The surface this binder covers is a largely hydrophobic patch of loops, with some helix and strand, on an MD-2-related lipid-recognition domain-containing protein from Drosophilinae. The binder is a helical miniprotein of 64 residues. All structures here are computed, and every verdict on binding comes from a predicted score for the interface, not from a measurement.

Target sequence: MWLQLGLWMLLLEAAHARLLKFTNVKCLELPTNAGFCRYDYCRLKVVRRNQVELSLKVTLLELPITNLTTRLQCFQRSDGYRPFLYNILFDFCKLMGARKYQLSFERFVFDTIRQHSNFNHTCPWTENYMMVDKFALDINKINMPVPPGVYRLDFTFYAYGIARSLTQVYFEKID

Starting binder, which serves as the first lead: MSERARLQGALFLHIAEVALENYPDEQFEDVPDDVEEKAKGQPPEVAARALRKVEEAKRERARR

Predicted complex (target, then binder):
Amino acid sequence: MWLQLGLWMLLLEAAHARLLKFTNVKCLELPTNAGFCRYDYCRLKVVRRNQVELSLKVTLLELPITNLTTRLQCFQRSDGYRPFLYNILFDFCKLMGARKYQLSFERFVFDTIRQHSNFNHTCPWTENYMMVDKFALDINKINMPVPPGVYRLDFTFYAYGIARSLTQVYFEKID
Amino acid sequence: MSERARLQGALFLHIAEVALENYPDEQFEDVPDDVEEKAKGQPPEVAARALRKVEEAKRERARR
């Protein structure tokens, strides 16, 4: 009786121990980059149990930038990584400079990153870098109603219609 | 198709809830209006839940 009650309390705590964390990152300069940008760093850092921080920095070599499009693709791991729900092409300058709110998945994604980045202004982009610093996923803020499992988000960066870089972010959701 | 549509509806509601709970009063006053507009493209059950979230958010803001 008493051991069973204690076990049930532990199981209840485990049932509420949901987790969302980064598991890998890959930062790729694409063959068509043509010296437009370069990754300075791209890493994950485990800062404590179940908390992994993403830091990346891109140096921008052609400024100012007035034309900037991003493709955001979602993948779910099963038998390999398969397309999952979203494949969105959007104007990054318009997203950052929007005066009227438009609810979207891309808005949600970049709003969660905003406080850990210099993604706080629009084009013309005059800073010679784009940076995400010490960003960790938080299940209490990002409790998306998707199945538990392993996922990948691909961010393909296009400047002036040319593919420049690809950032691949891997994460795991445990319920 | 039903599972994909169900997940997309659930994600829409989650994204809408986050926007409604965290929007700054002075910067994005049109968040509730945009949630209502985007709800028109959702299944009726999802739209009804989104509209209830909008009303709840307006009541919370009015109490500040």

What does L11M do in the binder's first helix? Predicted binding is improved, and the mutant becomes the current lead. Leucine lies against target Y86, M144, P145 and V146, and methionine keeps these neighbours while also reaching F105. Its longer, unbranched side chain probably fits this hydrophobic site more fully.

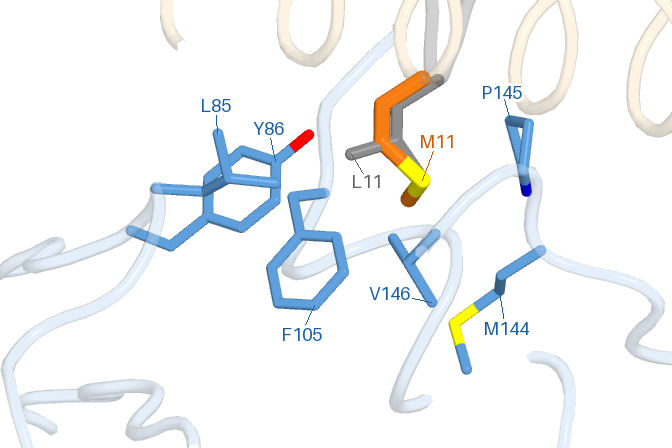
L11M is shown with target L85, Y86, F105, M144, P145 and V146, with the old side chain gray, the new one orange and the target blue. Only one of the repeated predictions is pictured each time, with dashes for its possible hydrogen bonds; the description keeps to bonds found in a majority of the models.

How does I15S in the first helix fare together with K38N in the second? The mutant ranks far lower. Isoleucine touches target L103, F105 and F108, whereas serine reaches only F108, and asparagine at 38 all but loses L103. Binder F28 gains contacts along target R99 to Y101 without making up the difference. Lost hydrophobic packing is a likely cause, though the mutations cannot be judged separately.

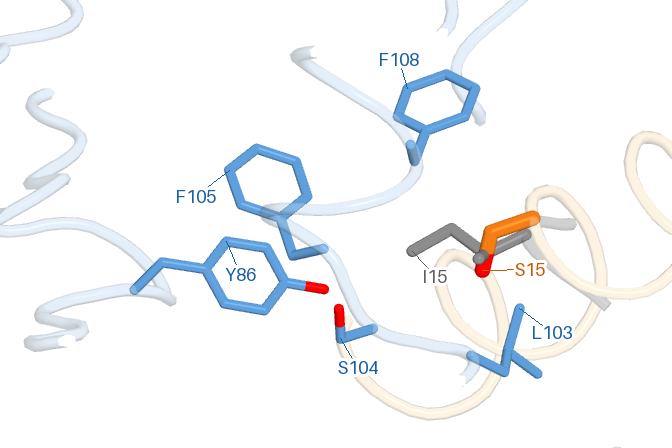
I15S is shown with target Y86, L103, S104, F105 and F108.

What about I15F on its own? Predicted binding is essentially unchanged, so isoleucine stays. The ring keeps the old contacts and adds target Y86 and S104, and binder H14 picks up target I142. However, binder M11 loses target F105, so the gains and the loss may cancel.

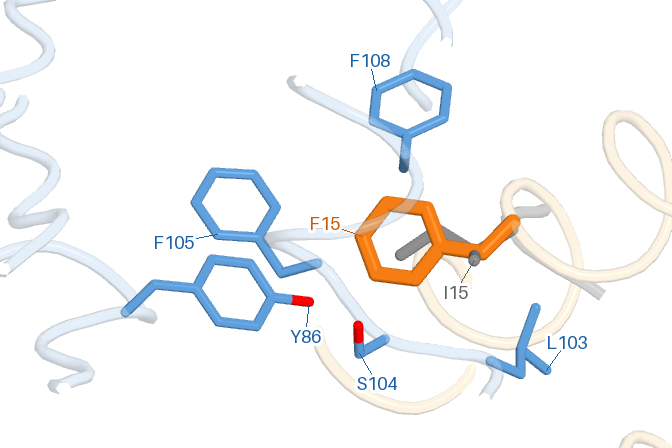
I15F is shown with target Y86, L103, S104, F105 and F108.

Further along the first helix, what follows from A19E? This mutant is inferior by the score. Glutamate still rests on target Y101, as alanine does, but brings its negative charge close to target D111, which probably repels it. Binder Q8 gains a hydrogen bond to the target's L85 backbone, while binder H14 loses target F108 and M144, and binder D30 loses target K100.

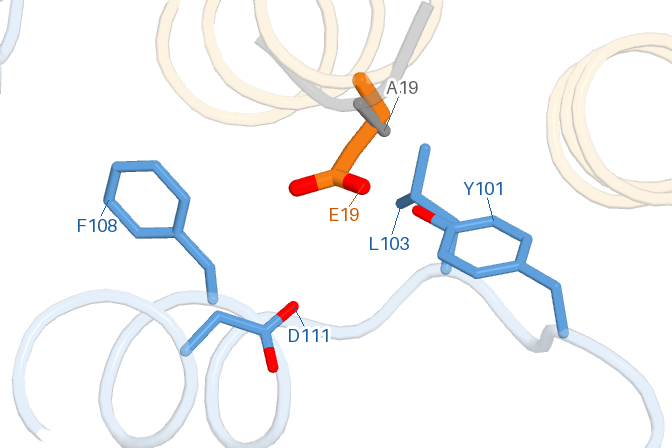
A19E is shown with target Y101, L103, F108 and D111.

How does the second helix take D34T? The mutant ranks about level with the current lead and is not kept. Aspartate touches target Y101 and Q102 and hydrogen-bonds to the backbone of L103. Threonine instead touches Q102 and L103 and hydrogen-bonds to Q102, so one small polar anchor seems to stand in for another.

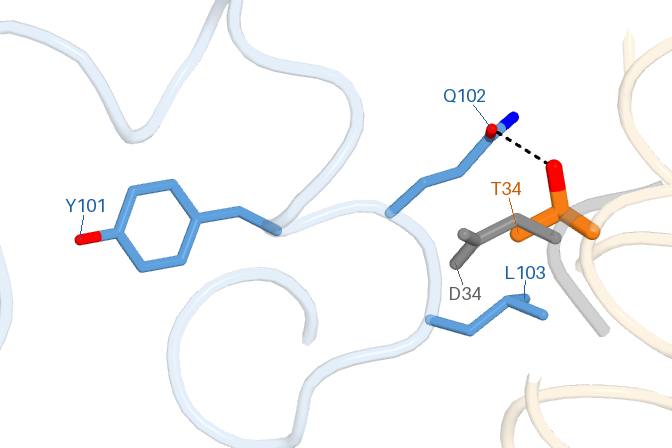
D34T is shown with target Y101, Q102 and L103.

Where does I15W rank? It ranks lower than the current lead. Like phenylalanine, tryptophan adds target Y86 and S104 while binder M11 loses target F105. Binder H14 and F28 gain contacts, but binder K38 also comes off target L103. The larger ring may crowd its neighbours enough to outweigh the extra surface it covers.

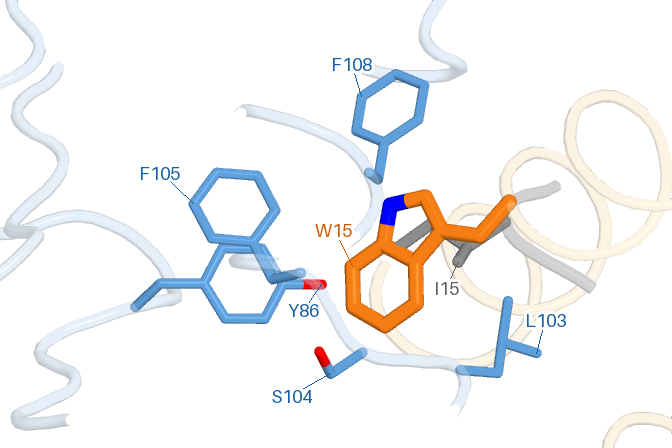
I15W is shown with target Y86, L103, S104, F105 and F108.

What happens when Q8M and H14F enter the first helix together? The mutant is superior by the score, and both mutations join L11M in the current lead. Glutamine only grazes target L85, whereas methionine settles against L85 and Y86. Phenylalanine keeps histidine's contacts with target F108, N143, M144 and P145 and adds I142. Binder R4 stops packing against L85. Both new side chains are less polar, which plausibly suits this greasy surface, but neither can be credited alone.

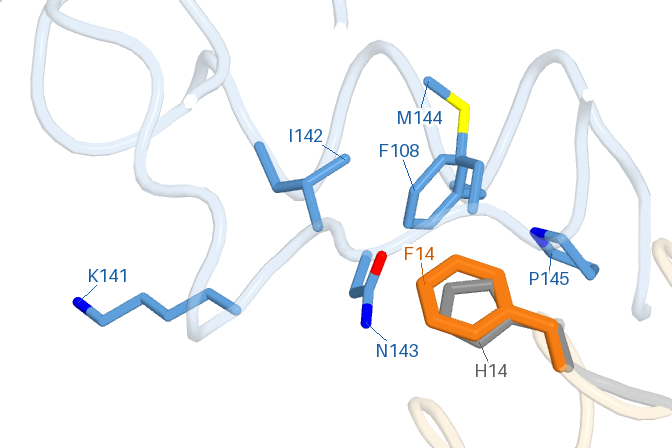
H14F is shown with target F108 and K141 to P145.

Does V18S alter the ranking? Predicted binding is about the same, and valine is retained. Either side chain touches target F108 from the first helix, and in the mutant binder V35 also meets target L103. Position 18 appears not to require a hydrophobic group.

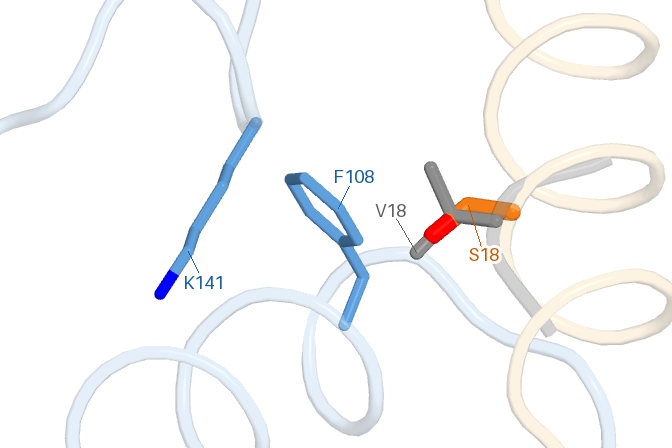
V18S is shown with target F108 and K141.

What comes of reversing a charge with E21K? Predicted binding is effectively unchanged, and the current lead stands. Neither residue makes a lasting contact with the target from this spot late in the first helix, which probably explains the indifference.

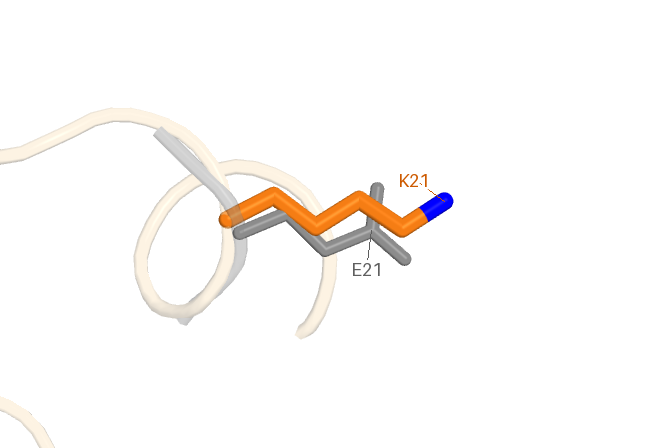
E21K is shown with no target residue near enough to draw.

How does I15F do in the current lead when paired with E36L? Predicted binding is sharply reduced. Phenylalanine again adds target Y86 and S104, but this time loses L103. Position 36, in the second helix, has no stable target contact before or after. Binder V31 and D34 leave target Y101, and D34 also leaves Q102, while binder Q27 and E29 form backbone hydrogen bonds with Y101 and binder Y23 meets target D111. Since I15F alone is neutral in the earlier lead, the cause could be E36L, the ring's fit alongside binder M8 and F14, or a combination.

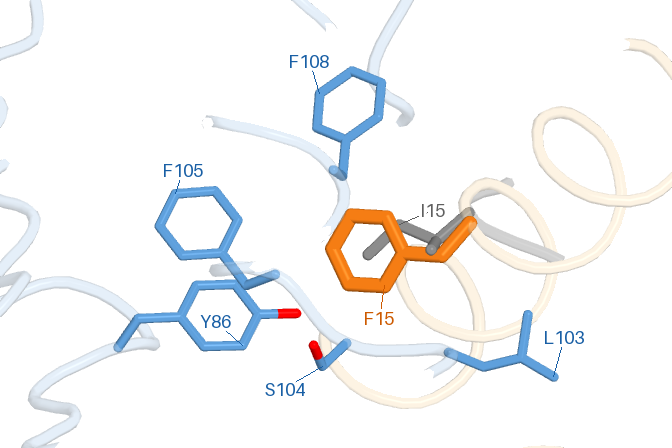
I15F is shown with target Y86, L103, S104, F105 and F108.

Near the start of the first helix, what is the effect of R4F? The mutant roughly ties with the current lead, so arginine remains. A hydrogen bond to the backbone of target L85 gives way to a ring lying against the same residue, apparently an even trade.

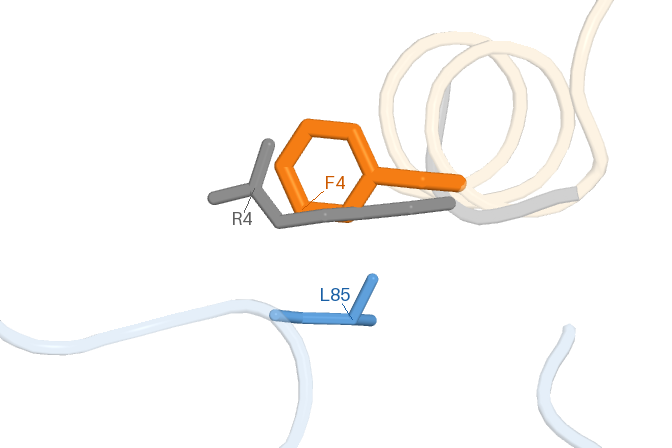
R4F is shown with target L85.

How does M11F compare? It is inferior by the score. Phenylalanine touches the same target residues as methionine, namely Y86, F105, M144, P145 and V146, so the contacts do not explain the drop. A rigid ring may adapt to the site less well than a flexible chain.

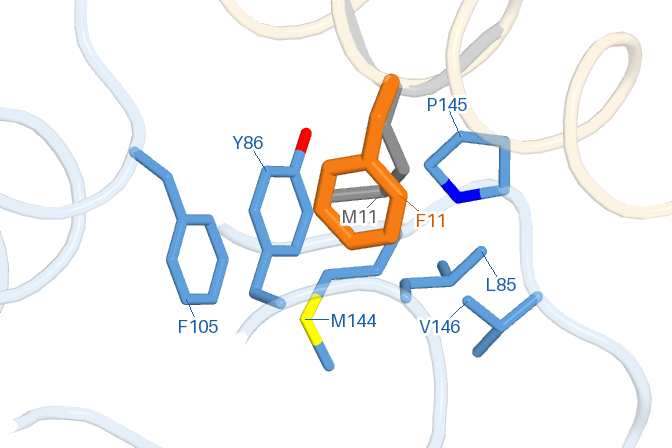
M11F is shown with target L85, Y86, F105, M144, P145 and V146.

What does P32V do in the second helix? Predicted binding is improved, and the mutation is carried into the current lead. Neither proline nor valine holds a contact with the target, but binder Y23, in the loop between the first and second helices, now rests against target D111. Proline restricts the backbone and lacks an amide hydrogen, so replacing it may help indirectly by letting helix and loop settle differently.

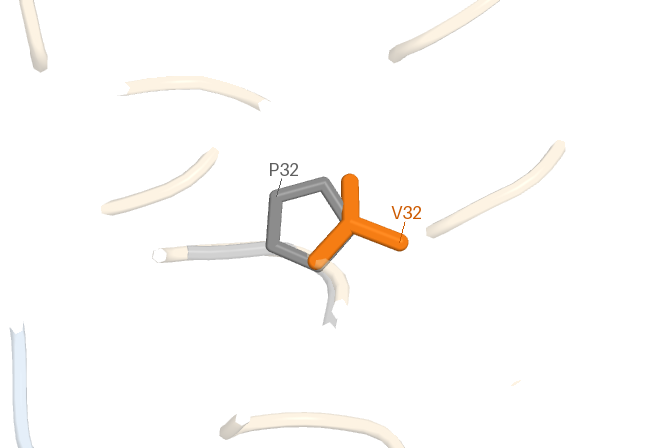
P32V is shown with no target residue near enough to draw.

And D34F, in the same helix? The mutant ranks far lower. The ring lies against target Q102 and L103, but the Y101 contact and the hydrogen bond to the L103 backbone are gone. Threonine gives these up too without penalty, yet makes a hydrogen bond of its own. The position therefore seems to need a polar group, a compact side chain, or both.

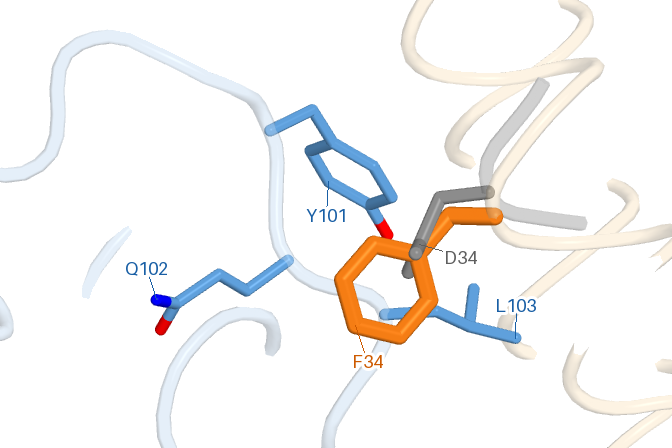
D34F is shown with target Y101, Q102 and L103.

What results from combining A10G and F12K in the first helix? Predicted binding is greatly reduced. Alanine sits against target P145 and phenylalanine against target L103, and their replacements hardly reach these partners. Binder D34 also loses target Q102 and its hydrogen bond to L103, and binder Y23 leaves target D111, although binder Q27 gains a hydrogen bond to the target's Y101 backbone. Lost hydrophobic cover and glycine's tendency to loosen helices could both contribute.

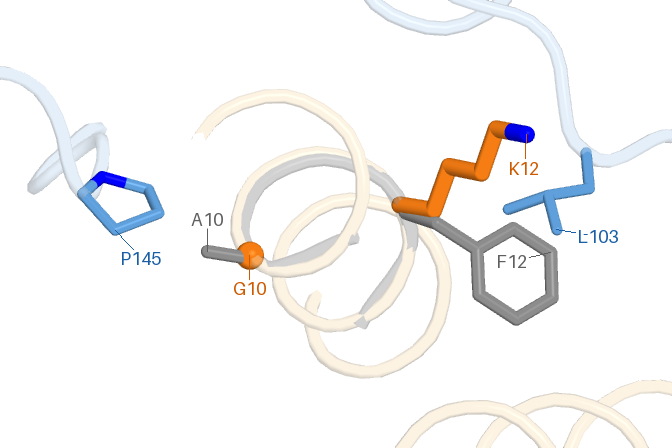
A10G and F12K are shown with target P145 and L103.

How does the same helix respond to L7R with I15A? This mutant is far inferior by the score. Leucine covers target F84, L85 and P147, and isoleucine covers L103, F105 and F108, while neither replacement keeps a stable contact. The binder shifts on the target, and its M11 loses target V146. Removing both hydrophobic supports probably unseats the helix, though the share of each is unknown.

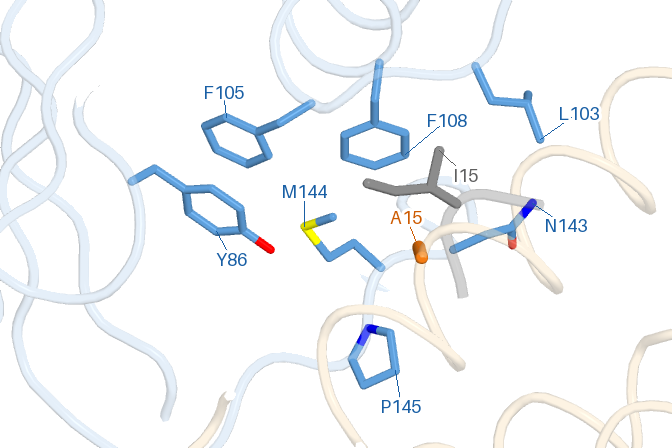
I15A is shown with target Y86, L103, F105, F108 and N143 to P145.

The best design overall carries Q8M, L11M, H14F and P32V. It ranks far higher than the starting binder, and its interface is predicted with confidence.

Final sequence: MSERARLMGAMFLFIAEVALENYPDEQFEDVVDDVEEKAKGQPPEVAARALRKVEEAKRERARR

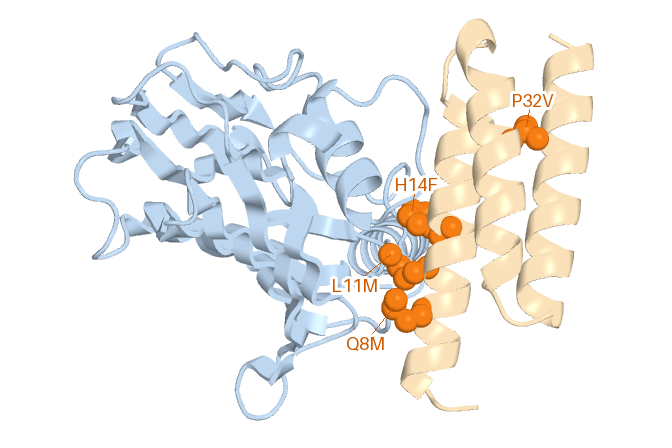
The final complex is shown with the target pale blue, the binder pale orange and the side chains that differ from the start as orange spheres.

Against this target, the predictions favor a helix with a continuous hydrophobic face. Binder L7 and M8 cover the region around target L85, M11 reaches from target Y86 and F105 to M144 through V146, and F14 spans target F108 and I142 through P145. Methionine ranks above both leucine and phenylalanine at 11, while M8 and F14 are supported only as a pair. Binder A10 rests on target P145, and binder F12 and I15 cover target L103. A medium-sized hydrophobic residue is the safest choice at 15, where phenylalanine is at best neutral and tryptophan ranks lower.

In the second helix, the predictions favor a small hydrogen-bonding residue at 34 and valine over proline at 32, with binder Y23 in the preceding loop touching target Y101 and hydrogen-bonding to D111. Binder positions 4, 18 and 21 tolerate the mutations tried. The predictions argue against a negative charge at 19 near target D111, a bulky ring at 34, and paired mutations that put tiny or polar side chains into the hydrophobic face.